Side-chain swaps in an antibody Fv against a carboxymuconolactone decarboxylase family protein

The starting design was an antibody Fv modelled against a mostly helical surface of a carboxymuconolactone decarboxylase family protein from Actinomycetes. All structures and binding outcomes described here were predicted by computation, and none was measured.

Target sequence: MPFGGSLARRESELVILTVATERRCEYEREHHRLLGRRAGLTPAEIEGILADETVASLSPREQVLRESARVLVRTKDLDDVQWAALRRMTTEREAIELLLLVGHYDVLATTLTTLRLEPDKHR

Starting design: VH: EVQLVESGGGLVQPDGSLRLSCAVSGYTSVSSGYWNWIRQTPGKGLEWVASVYGGDFSSYNPSVKGRITISRDGSKNTFYLQMNSLRAEDTAVYYCAKLSAKGIDLPFDVWGQGTLVTVSS VL: DIQLTQSPSSLSASVGDRVTITCRASKSLSGEKFSDLNWYQQKPGRAPKLLIYAASKLQSGVPSRFSGSGSGTHFTLTISSLQPEDFATYYCQQLLQEPYTFGQGTKVEIK

The two are predicted to dock like this:
């Protein structure tokens, strides 16, 4: 059995909503409103994340995941302090999963924006 | 060794504005790292005021949000505290401080000497 | 907001005394890998100076007569044999969550 945890579905959706907010990617924002609710984020939490507001109901671990995602999207890096803040709340595996998850949705946001894809478009 | 030196304190009238500066030496750039203002009064003791960190993200004590802005300028190796709508309760010694990583621990390990801000009357 | 309450608020002691200061938090400051409680020393007219971080880890250059212990909501700073330069005010401080908060201080005075 592997040691260390994986990001929970709730935590992954928190990170995705954070990336969508930083990138202002309407497709990701709309798609992940529903997925965030299914993963256990409350409507108030989701709307607070999408509005880039303080969300007091998030746990210390969730606050660090959210903050790490914000910094990663803006700077493409974490400095030593930011890395320490993340690692105190995560296993090494979970921290790597966060990096890959943020990278994936950052690339997706670039793709959707460049292709001018919009939510609710019928084909 | 990292050194922090505050400046810009002094006497101000109520509702006035003041900008404090913290000059950083012995560190490559304030554009990286986690930089803080902490103030001290006899009545409230030590109070964290604001932080600025990677990506120019900032955070504020709720008691000062909306009146105070932290910022930094990598070209001058300096970070700032802009204080507006000053009140008597803002009278304090203002310290700048660096939050550093020691493994996974994050103490305020470097402090400036402090600068006094007095809001008269 | 996490409240930190120190005991005592002040004390008088002689050189050579063992001094113990406590800090109580309104919420646990400890997780699996950490305890987010630091101790600072401040002399009049001077900035605070880090003594102990992570509840029990001694900052470089701090004499070994200083020690910290505790977890959860209860922490102590101990000076095993008080020296003349140790007369100062001591603060605990939490870094678990914003706003970061300090204890009200404990003044250690010469008897």
């Amino acid at each position: 059995m592997p040691f260390g945890g994986s990001l929970a579905r709730r935590e992954s959706e928190l990170v995705i909503l954070t990336v969508a907010t930083e990138r202002r990617c309407e497709y990701e924002r709309e798609h992940h409103r529903l997925l965030g609710r299914r993963a256990g984020l409350t409507p108030a939490e989701i709307e607070g994340i999408l509005a880039d507001e303080t969300v007091a109901s998030l746990s210390p671990r969730e606050q660090v995941l959210r903050e790490s995602a914000r910094v990663l999207v803006r700077t493409k890096d974490l400095d030593d302090v930011q890395w320490a803040a993340l690692r105190r709340m995560t296993t090494e595996r979970e921290a790597i999963e966060l990096l890959l998850l943020v990278g994936h949705y950052d690339v997706l946001a670039t793709t959707l924006t460049t292709l001018r894809l919009e939510p609710d478009k019928h084909r | 060794e990292v050194q922090l030196v505050e400046s810009g304190g002094g006497l101000v009238q109520p509702d006035g504005s003041l900008r404090l500066s913290c000059a950083v030496s012995g560190y490559t750039s304030v554009s990286s790292g986690y930089w803080n203002w902490i103030r001290q009064t006899p009545g409230k003791g030590l109070e964290w005021v604001a932080s600025v960190y990677g990506g120019d993200f900032s955070s504020y004590n709720p008691s000062v949000k909306g009146r105070i802005t932290i910022s930094r300028d990598g070209s001058k190796n300096t970070f700032y505290l802009q204080m507006n709508s000053l009140r008597a309760e803002d009278t304090a010694v203002y310290y700048c401080a660096k939050l550093s990583a020691k493994g996974i621990d994050l103490p305020f390990d470097v402090w400036g000497q402090g600068t006094l801000v007095t809001v008269s009357s | 907001d996490i409240q930190l309450t120190q005991s005592p608020s002040s004390l008088s002691a002689s050189v050579g005394d063992r001094v113990t200061i406590t800090c109580r938090a309104s919420k646990s400051l400890s997780g699996e890998k950490f305890s987010d409680l630091n101790w600072y020393q401040q002399k009049p007219g001077r900035a605070p100076k880090l003594l102990i971080y992570a509840a029990s880890k001694l900052q470089s250059g701090v004499p070994s007569r200083f020690s910290g212990s505790g977890s959860g909501t209860h922490f102590t700073l101990t000076i095993s044999s008080l020296q003349p330069e140790d007369f100062a005010t001591y603060y605990c401080q939490q870094l678990l969550q914003e706003p970061y908060t300090f204890g009200q201080g404990t003044k250690v005075e010469i008897k």

Residues are numbered sequentially along each chain, not by an antibody scheme. In CDR-H2, heavy-chain F57 lay against target R70, V71 and R74, heavy-chain Y53 packed against and hydrogen-bonded to target E67, and the backbone of heavy-chain G55 hydrogen-bonded to target R74. The backbone of heavy-chain G33 bonded to target loop residue D79, while heavy-chain Y34, A101 and L106 gathered around target V81. Farther along, target R88 met heavy-chain I104 and light-chain F34 and formed a salt bridge with light-chain D36. Each round altered the best design so far, called the parent sequence, and was compared with it.

Round 1. Heavy-chain T28V ranked lower than the parent sequence. This CDR-H1 threonine had no lasting contact with the target, yet replacing its hydroxyl with a methyl left the Fv without a reliable placement. The contacts did not explain the loss.

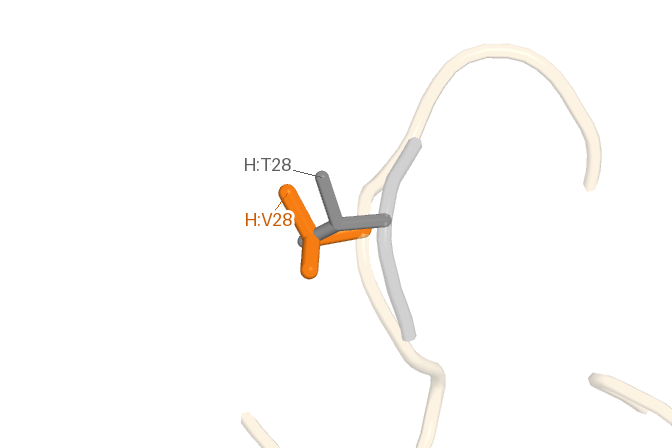
Heavy-chain T28V is shown with the old side chain gray and the new one orange; target residues, blue in the close-ups, are too distant to appear here. These views use one predicted model apiece and draw its polar contacts as dashes; the text goes by what most predictions agree on, which may be fewer bonds.

Round 2. The heavy-chain pair Y53E/G55Y was computed to be unfavorable. In the parent, these CDR-H2 positions engaged target E67 and R74, whereas the variant could not be positioned with confidence. A carboxylate beside E67 may have been repelled, or tyrosine may have crowded the space around the former glycine, but the two effects could not be separated.

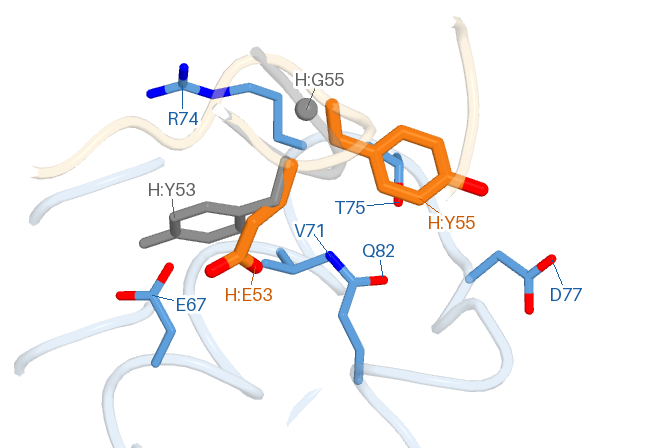
Heavy-chain Y53E/G55Y is overlaid on the parent's pose near target E67, V71, R74 and T75.

Round 3. With heavy-chain F57Q, computed binding went down. The phenyl ring had covered target V71 and the flanking R70 and R74, and with glutamine the modelled complex became uncertain. Arginines offer a ring both aliphatic stems and flat cationic groups, a surface that a flexible, polar amide probably matched less well.

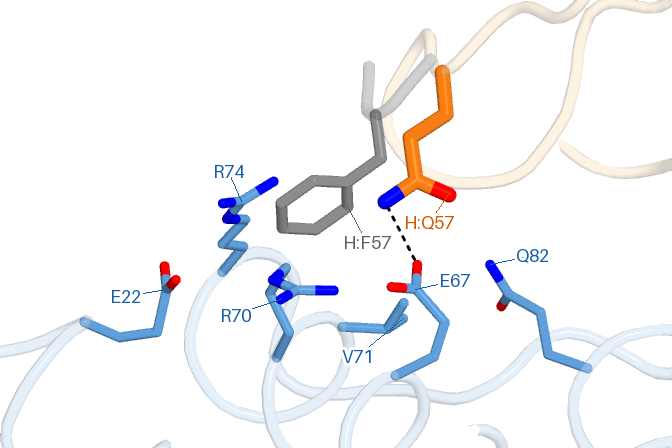
Heavy-chain F57Q appears with target E67, R70, V71 and R74.

Round 4. Heavy-chain F57Y/L99R was predicted to diminish binding. One swap added a hydroxyl to the ring lying on target V71, and the other put a charge in CDR-H3, where leucine had just grazed target V81. No dependable arrangement emerged. Either polar group might have been costly beside a valine, so tyrosine could not be judged alone.

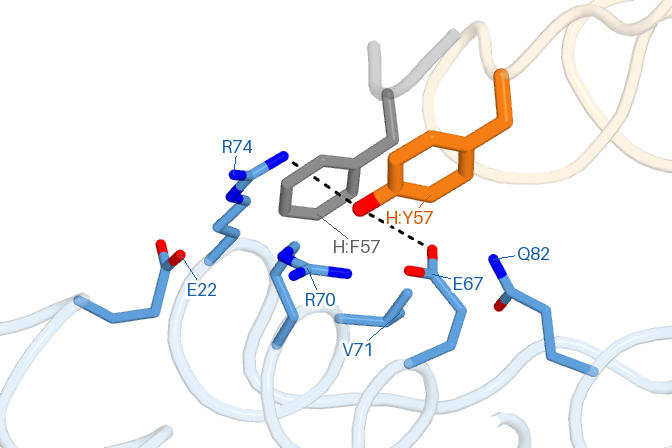
Heavy-chain F57Y is shown beside target R70, V71 and R74.

Round 5. Heavy-chain A101I ranked lower, leaving the starting design as the parent sequence. The CDR-H3 alanine had fitted against target D80 and V81, but the isoleucine variant had no well-defined position on the target. The space there plausibly suited a methyl group better than a larger, branched side chain.

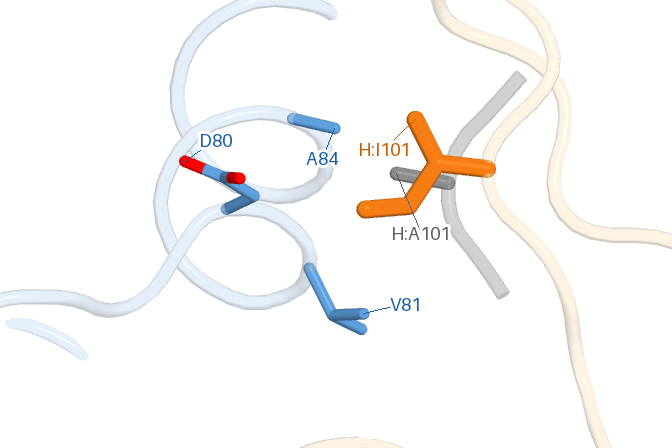
Heavy-chain A101I is drawn with target D80, V81 and A84.

Round 6. With heavy-chain S58A/light-chain S35D, computed binding went up sharply, and both swaps were carried forward. Neither position held a steady target contact before or after. The gains appeared elsewhere: heavy-chain L99 settled against target V81, the backbone of light-chain L95 hydrogen-bonded to target R88, and light-chain L96 met target P60. The alanine, next to heavy-chain F57, may have adjusted CDR-H2, while the aspartate in CDR-L1 may have complemented the positive charge around target R87 and R88. Neither swap was tested alone, so the credit belonged to the pair.

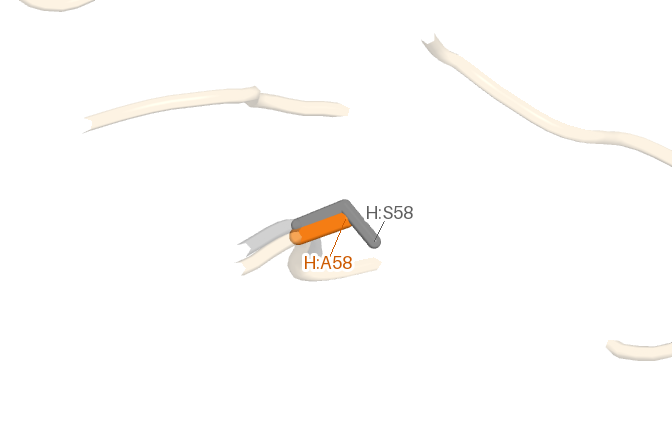
Heavy-chain S58A is shown with no target residue near enough to draw.

Round 7. Heavy-chain F57D/S100F ranked far lower than the new parent sequence. The ring on target R70, V71 and R74 was removed, a CDR-H3 serine that only brushed target V81 became bulky, and the Fv no longer had a convincing placement. Aspartate might seem a natural partner for two arginines, but any attraction apparently failed to offset lost packing, crowding near V81, or both.

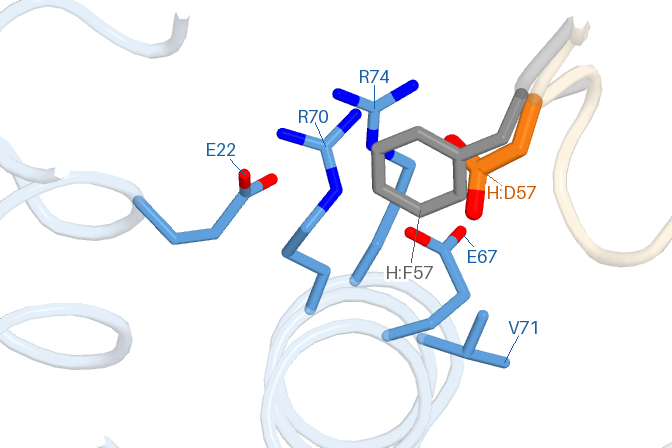
Heavy-chain F57D is overlaid on the parent's pose with target R70, V71 and R74.

Round 8. Light-chain E98K was predicted to boost binding greatly and joined the parent sequence. Neither glutamate nor lysine at this CDR-L3 position touched the target consistently, so direct contacts did not account for the gain. Target E67 lay in the vicinity, and reversing the charge may have turned a longer-range repulsion into an attraction.

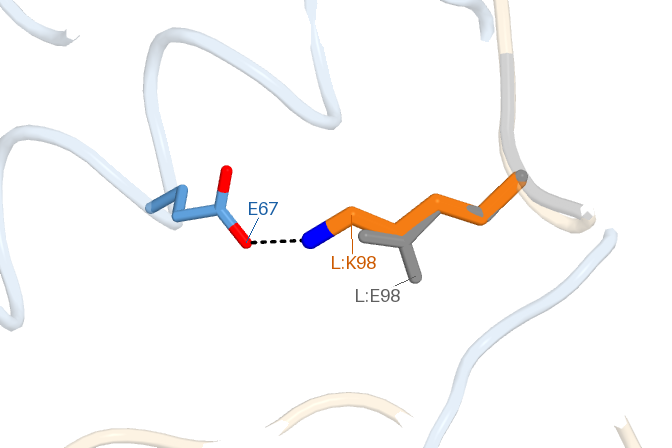
Light-chain E98K appears with target E67.

Round 9. Heavy-chain Y34F/A101N was computed to be strongly unfavorable. Both original residues had rested on target V81, the alanine also on target D80, and the variant's placement was too uncertain to assign contacts. Since isoleucine had also been unfavorable at heavy-chain position 101, enlarging the alanine was a reasonable suspect, although loss of the tyrosine hydroxyl could have contributed.

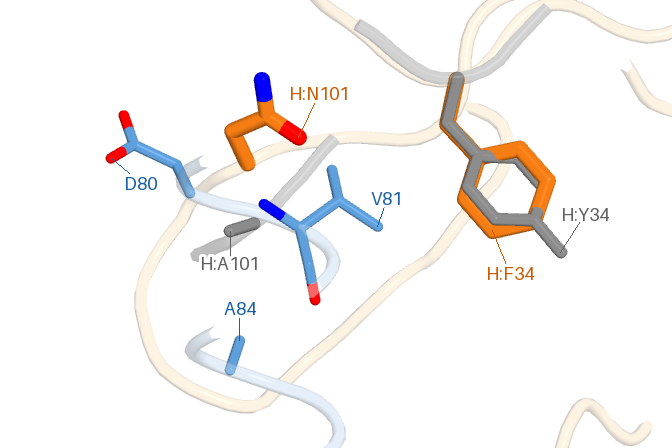
Heavy-chain Y34F/A101N is overlaid on the parent's pose near target D80, V81 and A84.

Round 10. For heavy-chain G55N/light-chain F34D, computed binding went down steeply. The glycine had supplied a backbone hydrogen bond to target R74, and the CDR-L1 phenylalanine had lain across target R88 and M89. The variant yielded no trustworthy complex. Asparagine may have disturbed the loop, or a short, charged aspartate may have been a poor substitute for a ring against methionine.

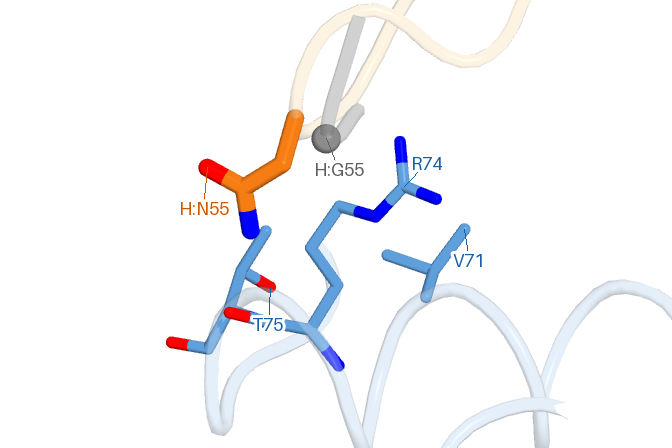
Heavy-chain G55N is overlaid on the parent's pose beside target V71, R74 and T75.

Round 11. Heavy-chain Y34S/G54I ranked about level with the parent sequence and was not kept. Serine retained only a glancing touch on target V81, where tyrosine had packed. Isoleucine lay against target V71, L78 and D79, whereas glycine had merely skimmed target V71, T75 and Q82. Elsewhere, heavy-chain I104 gained packing on target R87, but heavy-chain L99 lost its packing on V81 and light-chain L95 its hydrogen bond to target R88. The gains and losses seemed to cancel.

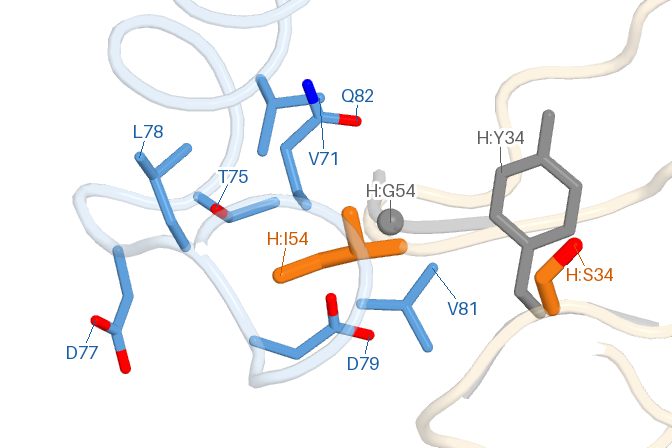
Heavy-chain Y34S/G54I is shown among target V71, L78, D79 and V81.

Round 12. Heavy-chain F57E/light-chain D36W was predicted to diminish binding severely. The swaps removed both the ring on target R70, V71 and R74 and the salt bridge to target R88. The modelled Fv took a different pose, with the glutamate against target A8 and the tryptophan against target P43. Losing two anchors at once probably made the original site untenable.

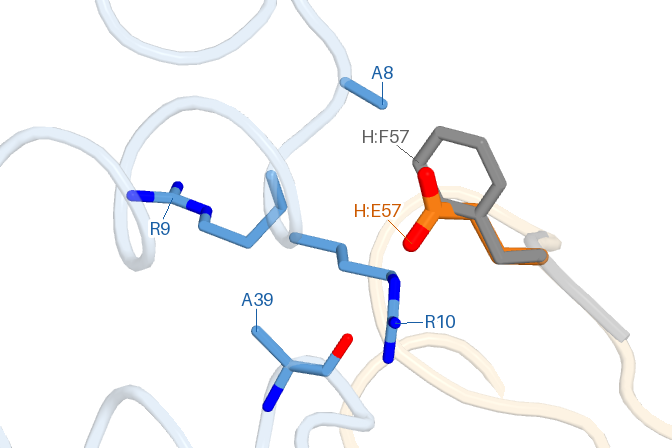
Heavy-chain F57E is shown near target A8, R9, R10 and A39, with the parent overlaid on the variant's pose.

Round 13. Heavy-chain Y53F left computed binding essentially unchanged, and the parent sequence was retained. Phenylalanine gave up the hydrogen bond to target E67 but still packed against that residue and now also against target V71. The hydroxyl thus appeared dispensable, perhaps because the added nonpolar contact made up for it.

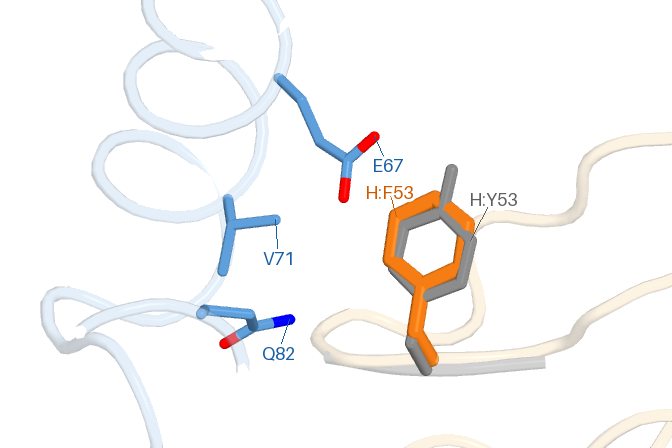
Heavy-chain Y53F is drawn with target E67, V71 and Q82.

Round 14. Heavy-chain F57E, made alone, ranked far lower. Without the ring across target R70, V71 and R74, the Fv had no reliable placement. This swap was therefore sufficient for a large predicted loss even with light-chain D36 intact, suggesting that opposite charge could not replace aromatic packing on this patch.

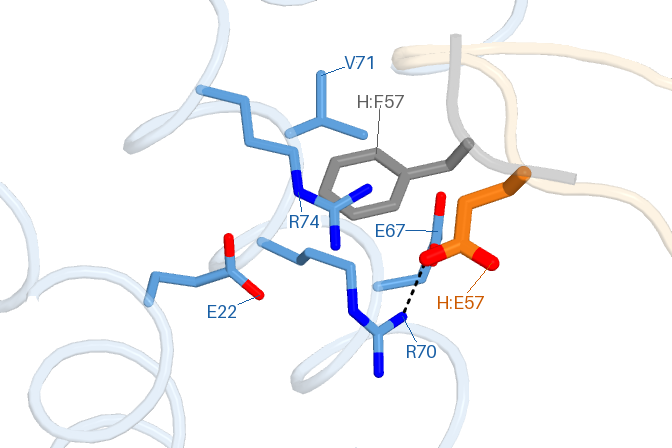
Heavy-chain F57E appears beside target E67, R70, V71 and R74.

The best design was the one from round 8, carrying heavy-chain S58A and light-chain S35D/E98K. It ranked far higher than the start, and its confidently predicted interface kept the original contacts along with those gained in round 6.

Final design: VH: EVQLVESGGGLVQPDGSLRLSCAVSGYTSVSSGYWNWIRQTPGKGLEWVASVYGGDFASYNPSVKGRITISRDGSKNTFYLQMNSLRAEDTAVYYCAKLSAKGIDLPFDVWGQGTLVTVSS VL: DIQLTQSPSSLSASVGDRVTITCRASKSLSGEKFDDLNWYQQKPGRAPKLLIYAASKLQSGVPSRFSGSGSGTHFTLTISSLQPEDFATYYCQQLLQKPYTFGQGTKVEIK

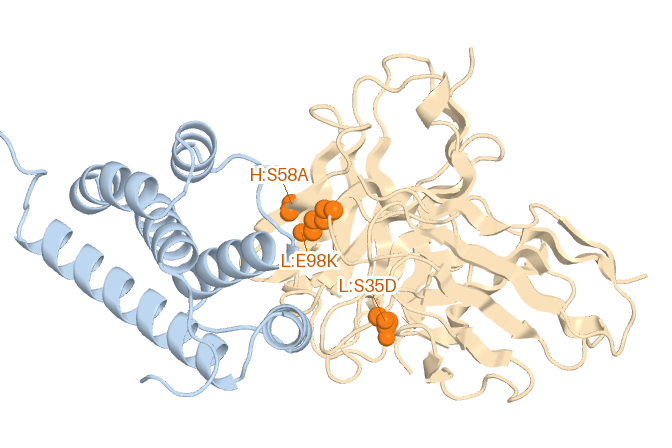
The whole final complex is shown with the target pale blue, the Fv pale orange, and heavy-chain S58A and light-chain S35D/E98K as orange spheres.

Against this target, the predictions most clearly favored phenylalanine at heavy-chain position 57, on target R70, V71 and R74, and a small alanine at heavy-chain 101, on target D80 and V81. Either tyrosine or phenylalanine served at heavy-chain 53. The favored interface also kept heavy-chain G33 and G55 for backbone hydrogen bonds, heavy-chain Y34, L99 and L106 for hydrophobic packing on target V81, and nonpolar heavy-chain I104, aromatic light-chain F34 and acidic light-chain D36 at target R88, although none of these was tested singly. The predictions disfavored an amide or acid at heavy-chain 57, extra bulk at heavy-chain 101 and valine at heavy-chain 28. Computed binding improved when the contact residues were preserved and their neighbors changed: alanine at heavy-chain 58 together with aspartate at light-chain 35, and lysine at light-chain 98.